# Edits to a minibinder against an amidotransferase subunit

The target is bacterial aspartyl/glutamyl-tRNA(Asn/Gln) amidotransferase subunit B.

Target sequence: MAAKTSSNWILTELLAVLNTKNLAIESSPVPPESFARLLRLIEDGTLSGKMAKDVLGMMFDTGKDAETIVKEKGLVQVSDTSLIEKAVEKAIAANPRAVEEFKAGKQKALGAIVGFVMKETQGKANPQLTNEILRRKLG

Starting binder sequence: SNEGLRKLSRLENFFNLTRGYVEAIKKEGLPMTKEFKEALKAQFRIIIKMVDKVGEKYKDDEFAEEIEKFAKDLKKEIRKEIKKLEQ

All structures and outcomes here are computed, and none comes from measurement.

## 1. Q43A

The Q43A variant is predicted to be a worse binder than the starting design, which remains the current lead. In binder helix 2, Q43 lies against target L15 and hydrogen-bonds to target N19. Alanine has neither that reach nor the amide, a likely cause of the loss, although the variant cannot be reliably placed on the target.

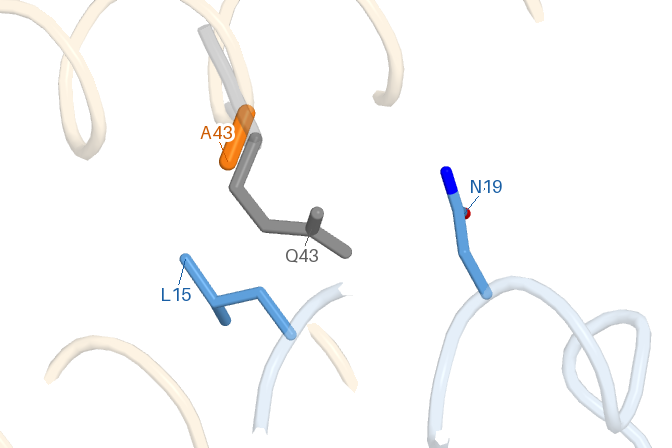
Q43A beside target L15 and N19, with the old side chain gray, the new one orange and target residues blue. Throughout, dashed lines are the polar contacts of just the one model drawn; a bond that most other predictions lack is treated as absent in the text.

## 2. Y21F

Y21F yields a looser binder in the prediction. Y21, in binder helix 1, sits among target L14, L18, P31, P32 and F35, and hydrogen-bonds to target S28 and the backbone of V30. The variant's binding geometry is uncertain, but phenylalanine lacks only the hydroxyl, which suggests that those hydrogen bonds matter.

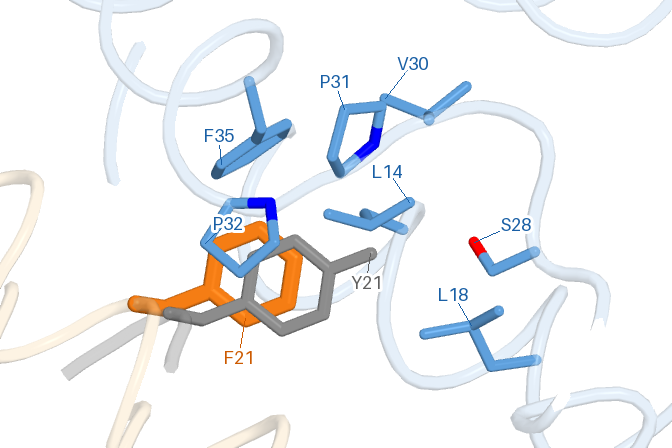
Y21F with target L14, L18, S28, V30, P31, P32 and F35.

## 3. F14L

The F14L variant's computed affinity rises above that of the current lead, and the edit is carried forward. Both side chains rest on target L18 from helix 1. Elsewhere, binder E28 gains packing against target R40, while binder Y21 loses target P31. The smaller leucine may let the helix settle more favorably.

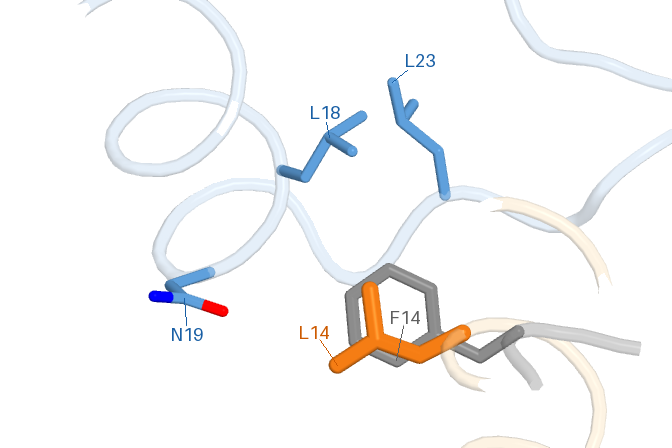
F14L near target L18, N19 and L23.

## 4. F36I and M50K

Together, F36I and M50K make the design bind better in the model, and both helix 2 edits are kept. F36 touches target S7, N8, L11 and L39, whereas I36 retains only L11. M50 has no persistent partner at this stage, while K50 hydrogen-bonds to the backbone of target N19. That bond may outweigh the reduced packing, but the pair does not separate the contributions.

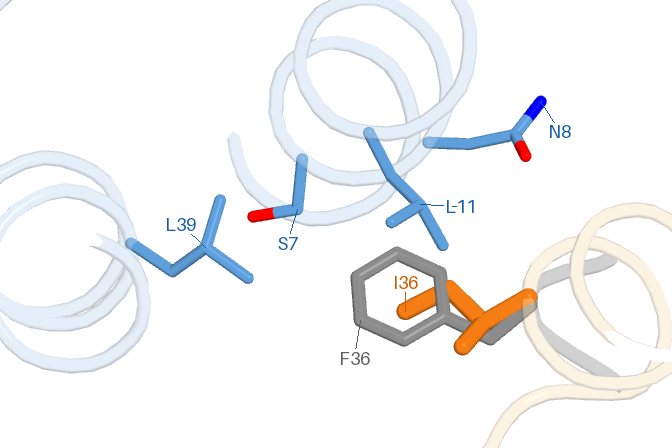
F36I with target S7, N8, L11 and L39.

## 5. Y21W

The predicted effect of Y21W is to reduce binding sharply, so tyrosine stays. Binder Y21 combines hydrophobic packing with hydrogen bonds to target S28 and V30. No dependable arrangement emerges for the variant, but the bulkier tryptophan, lacking a hydroxyl, probably cannot reproduce that fit.

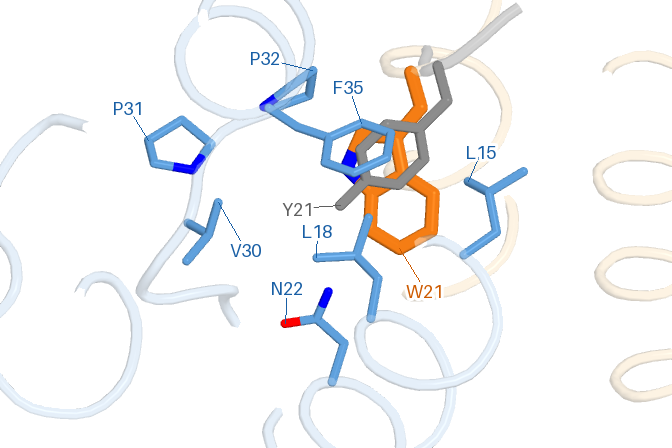
Y21W among target L15, L18, N22, V30, P31, P32 and F35.

## 6. E3D

Variant E3D, modelled against the target, shows essentially no change in affinity and is not adopted. Neither acidic side chain makes a lasting target contact from this position early in helix 1, consistent with the neutral result.

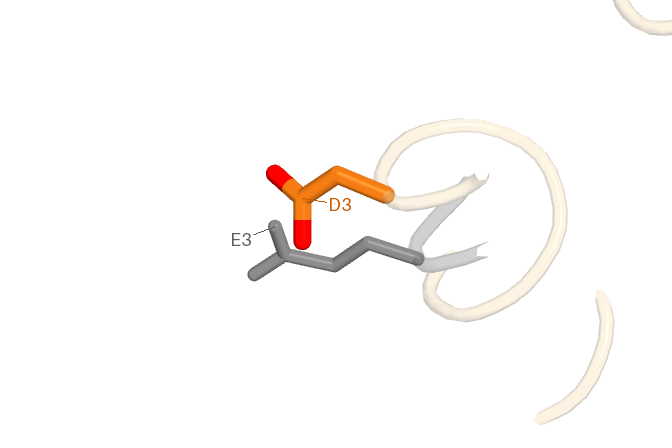
E3D, with no target residue near enough to be drawn.

## 7. Q43N and I46V

The design carrying Q43N and I46V is predicted to be a far worse binder than the current lead and is dropped. In helix 2, N43 preserves the contact with target L15 and the hydrogen bond to N19, while V46, like isoleucine, only grazes target N19. Among other rearrangements, binder L40 moves from target L11 to L15, and binder E28 loses packing against target R40. The shorter side chains may change how the helix sits, though neither edit can be blamed alone.

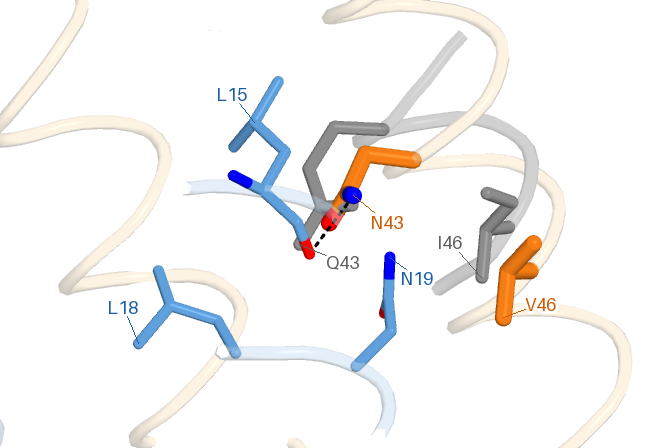
Q43N and I46V beside target L15, L18 and N19.

## 8. I36Y

I36Y yields a binder computed to be about equivalent to the current lead, which keeps isoleucine. I36 touches only target L11, whereas tyrosine also reaches target S7 and N8 and hydrogen-bonds to target E43. The contacts do not explain why these additions bring no benefit.

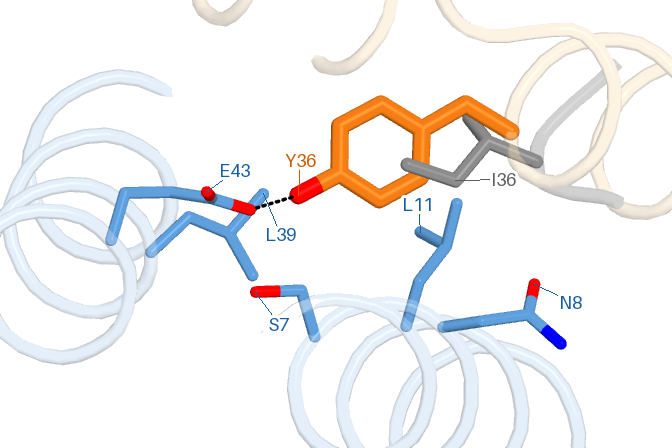
I36Y with target S7, N8, L11, L39 and E43.

## 9. L40K

The L40K variant's expected affinity sinks far below that of the current lead, and the edit is discarded. Leucine in helix 2 meets target L11, whereas lysine meets target L15 and the whole binder shifts. Binder L17 loses target L18 and P32, and binder Y21 loses target L14, while new contacts form at target N19, N22 and L23. A charge is probably costly to bury against this leucine-rich surface.

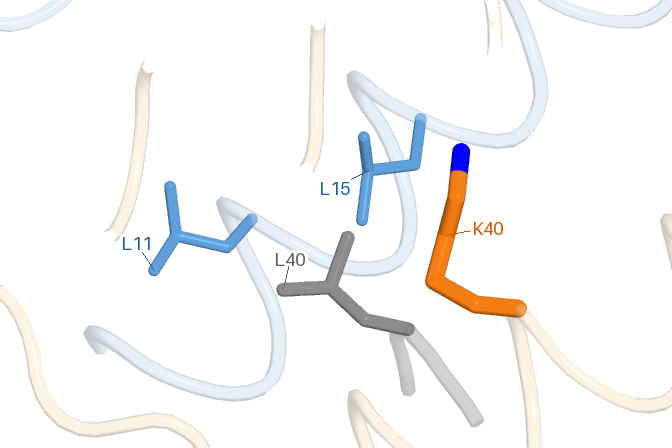
L40K beside target L11 and L15.

## 10. E35V

E35V makes the design bind much worse in the model, so glutamate stays. Both residues contact target N8 from helix 2, and the only contact lost is the packing of binder E28 against target R40. This hardly explains so large an effect, and valine's low helix propensity may contribute.

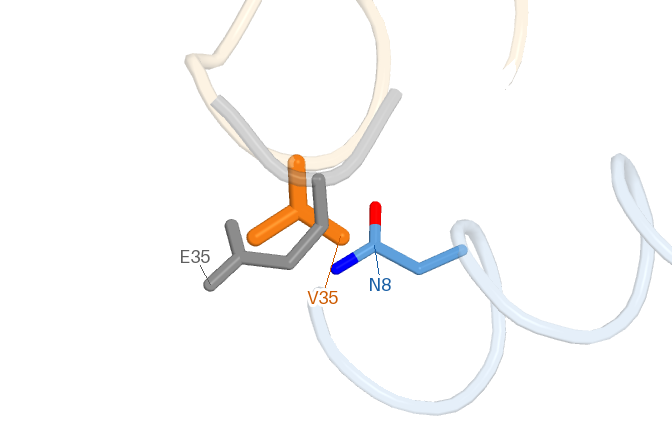
E35V next to target N8.

## 11. L40F

The predicted effect of L40F is to boost binding, and this design becomes the current lead. Phenylalanine keeps leucine's contact with target L11, and the neighboring binder A39 now touches that residue too. A larger, wholly nonpolar side chain plausibly seats helix 2 more snugly on this hydrophobic patch.

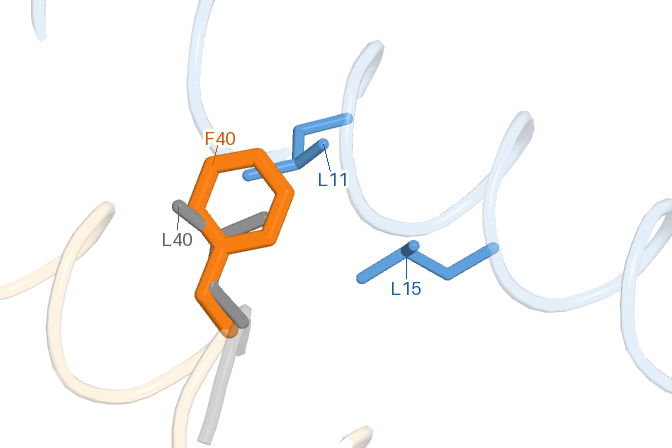
L40F beside target L11 and L15.

## 12. E28Q and E35S

The variant with E28Q and E35S, modelled against the target, shows a large loss in affinity and is set aside. In binder helix 1, Q28 keeps the contact with target A36 and a backbone hydrogen bond to target R40, but loses glutamate's salt bridge and packing with that arginine. Binder S35 only skims target N8, and binder R10, N13 and A39 also lose contacts. Removing the charge pair is a plausible cause, but its effect cannot be separated from that of E35S.

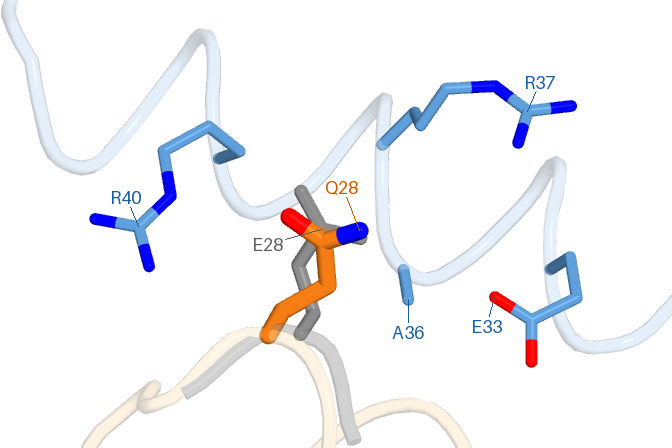
E28Q with target E33, A36, R37 and R40.

## 13. L30D

The L30D variant is predicted to be a far worse binder than the current lead and is not kept. From the loop between the binder's first two helices, L30 nestles against target A36, L39, R40 and E43. Aspartate holds none of these contacts, and binder E28 and E35 lose packing as well. A short, charged side chain probably suits neither the nonpolar surface nor the nearby target E43.

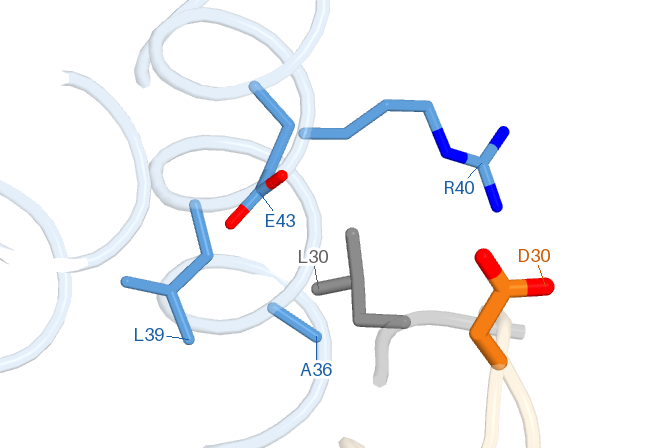
L30D with target A36, L39, R40 and E43.

## 14. F40Y

F40Y yields a much looser binder in the prediction, so phenylalanine stays. Tyrosine still touches target L11 and adds L15, while binder R10 loses target N22. The contacts alone say little about the size of the loss. As with lysine at this position, placing a polar group against the target's leucines may be the cost.

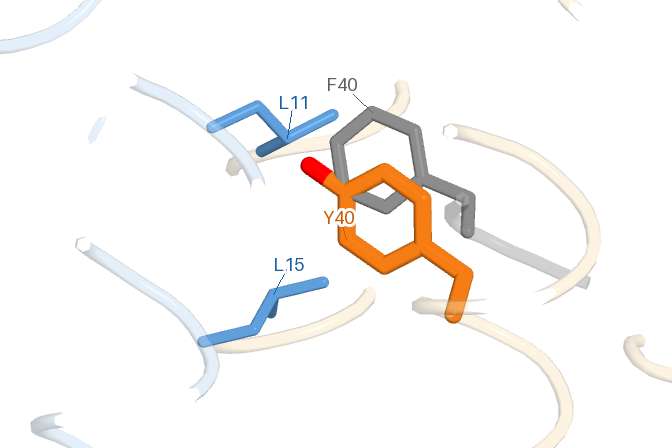
F40Y beside target L11 and L15.

## 15. I36Y and K50M

With I36Y and K50M, computed affinity falls below that of the current lead, and neither edit is retained. Binder Y36 adds target S7 and L39 to the L11 contact, while either residue at binder position 50 only brushes target N19. Binder R10 loses target N22, and binder L17 loses target I25. The neutral result for I36Y in design 8 points toward K50M, but that design lacks F40, so tyrosine may behave differently here.

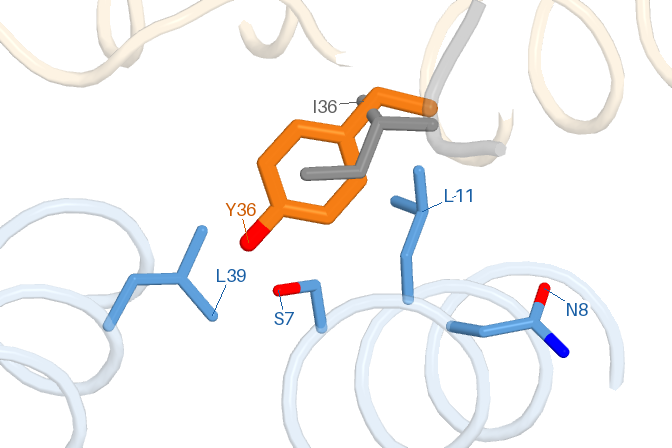
I36Y with target S7, N8, L11 and L39.

## 16. I25A and L30F

I25A and L30F together make the design bind far worse in the model, and both are dropped. In binder helix 1, position 25 trades target L39 for L11. In the loop, F30 keeps target L39 but leaves A36, R40 and E43 for K4 and I42. Binder R10, N13 and L17 also lose contacts, suggesting that the redistributed bulk unsettles helix 1, although the share of each edit is unknown.

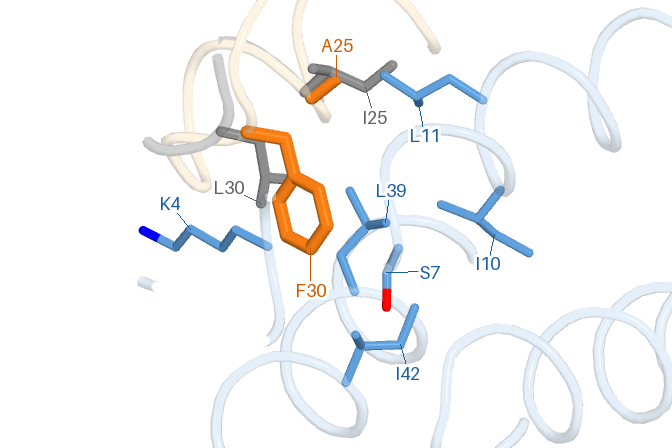
L30F and I25A, with the old binder laid onto the new pose, near target K4, S7, I10, L11, L39 and I42.

## 17. L17W

The predicted effect of L17W is to reduce binding, and leucine is retained. From helix 1, L17 contacts target L18, L23, I25, S28 and P32, of which tryptophan keeps only S28 and P32. Binder R10 and N13 also lose target N22 and A24, respectively. The large ring probably fits poorly against this target loop.

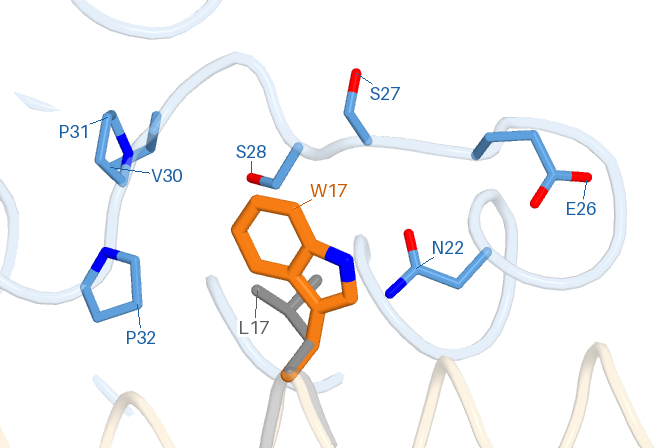
L17W with target N22, E26, S27, S28, V30, P31 and P32.

## Final design and target preferences

The best overall is design 11, which carries F14L, F36I, L40F and M50K. It is predicted to bind far better than the starting design, and its interface is modelled with confidence.

Final binder sequence: SNEGLRKLSRLENLFNLTRGYVEAIKKEGLPMTKEIKEAFKAQFRIIIKKVDKVGEKYKDDEFAEEIEKFAKDLKKEIRKEIKKLEQ

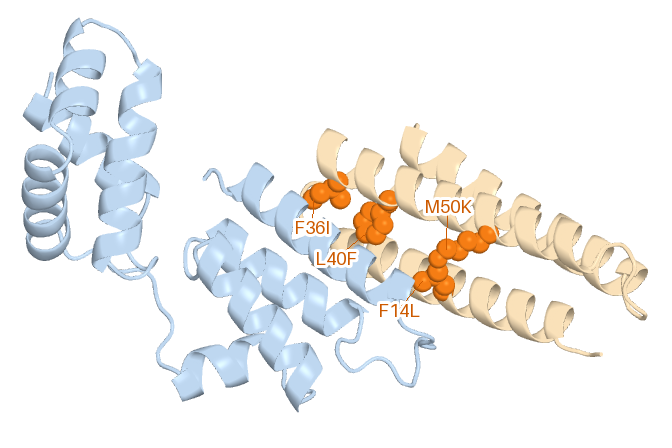
The final complex, with the target pale blue, the binder pale orange and side chains that differ from the start as orange spheres.

In binder helix 1, the predictions favor tyrosine at position 21, where it can pack among hydrophobic residues and hydrogen-bond to target S28 and the V30 backbone. Leucine is preferred over the aromatic residues tried at binder positions 14 and 17, beside target L18. Around target L39 and R40, they favor leucine at binder position 30, with I25 and the salt-bridging E28 supported only by paired edits.

In binder helix 2, the predictions favor nonpolar phenylalanine at position 40 against target L11, glutamine at 43 against target L15 and N19, and glutamate at 35 beside target N8. Binder position 36 accepts isoleucine or tyrosine, at least alongside L40, and lysine at 50 may help, though it is never tested alone. The changes to avoid in the binder are charge at position 30, charge or a hydroxyl at 40, shorter side chains at 35 or 43, and another aromatic residue in place of Y21.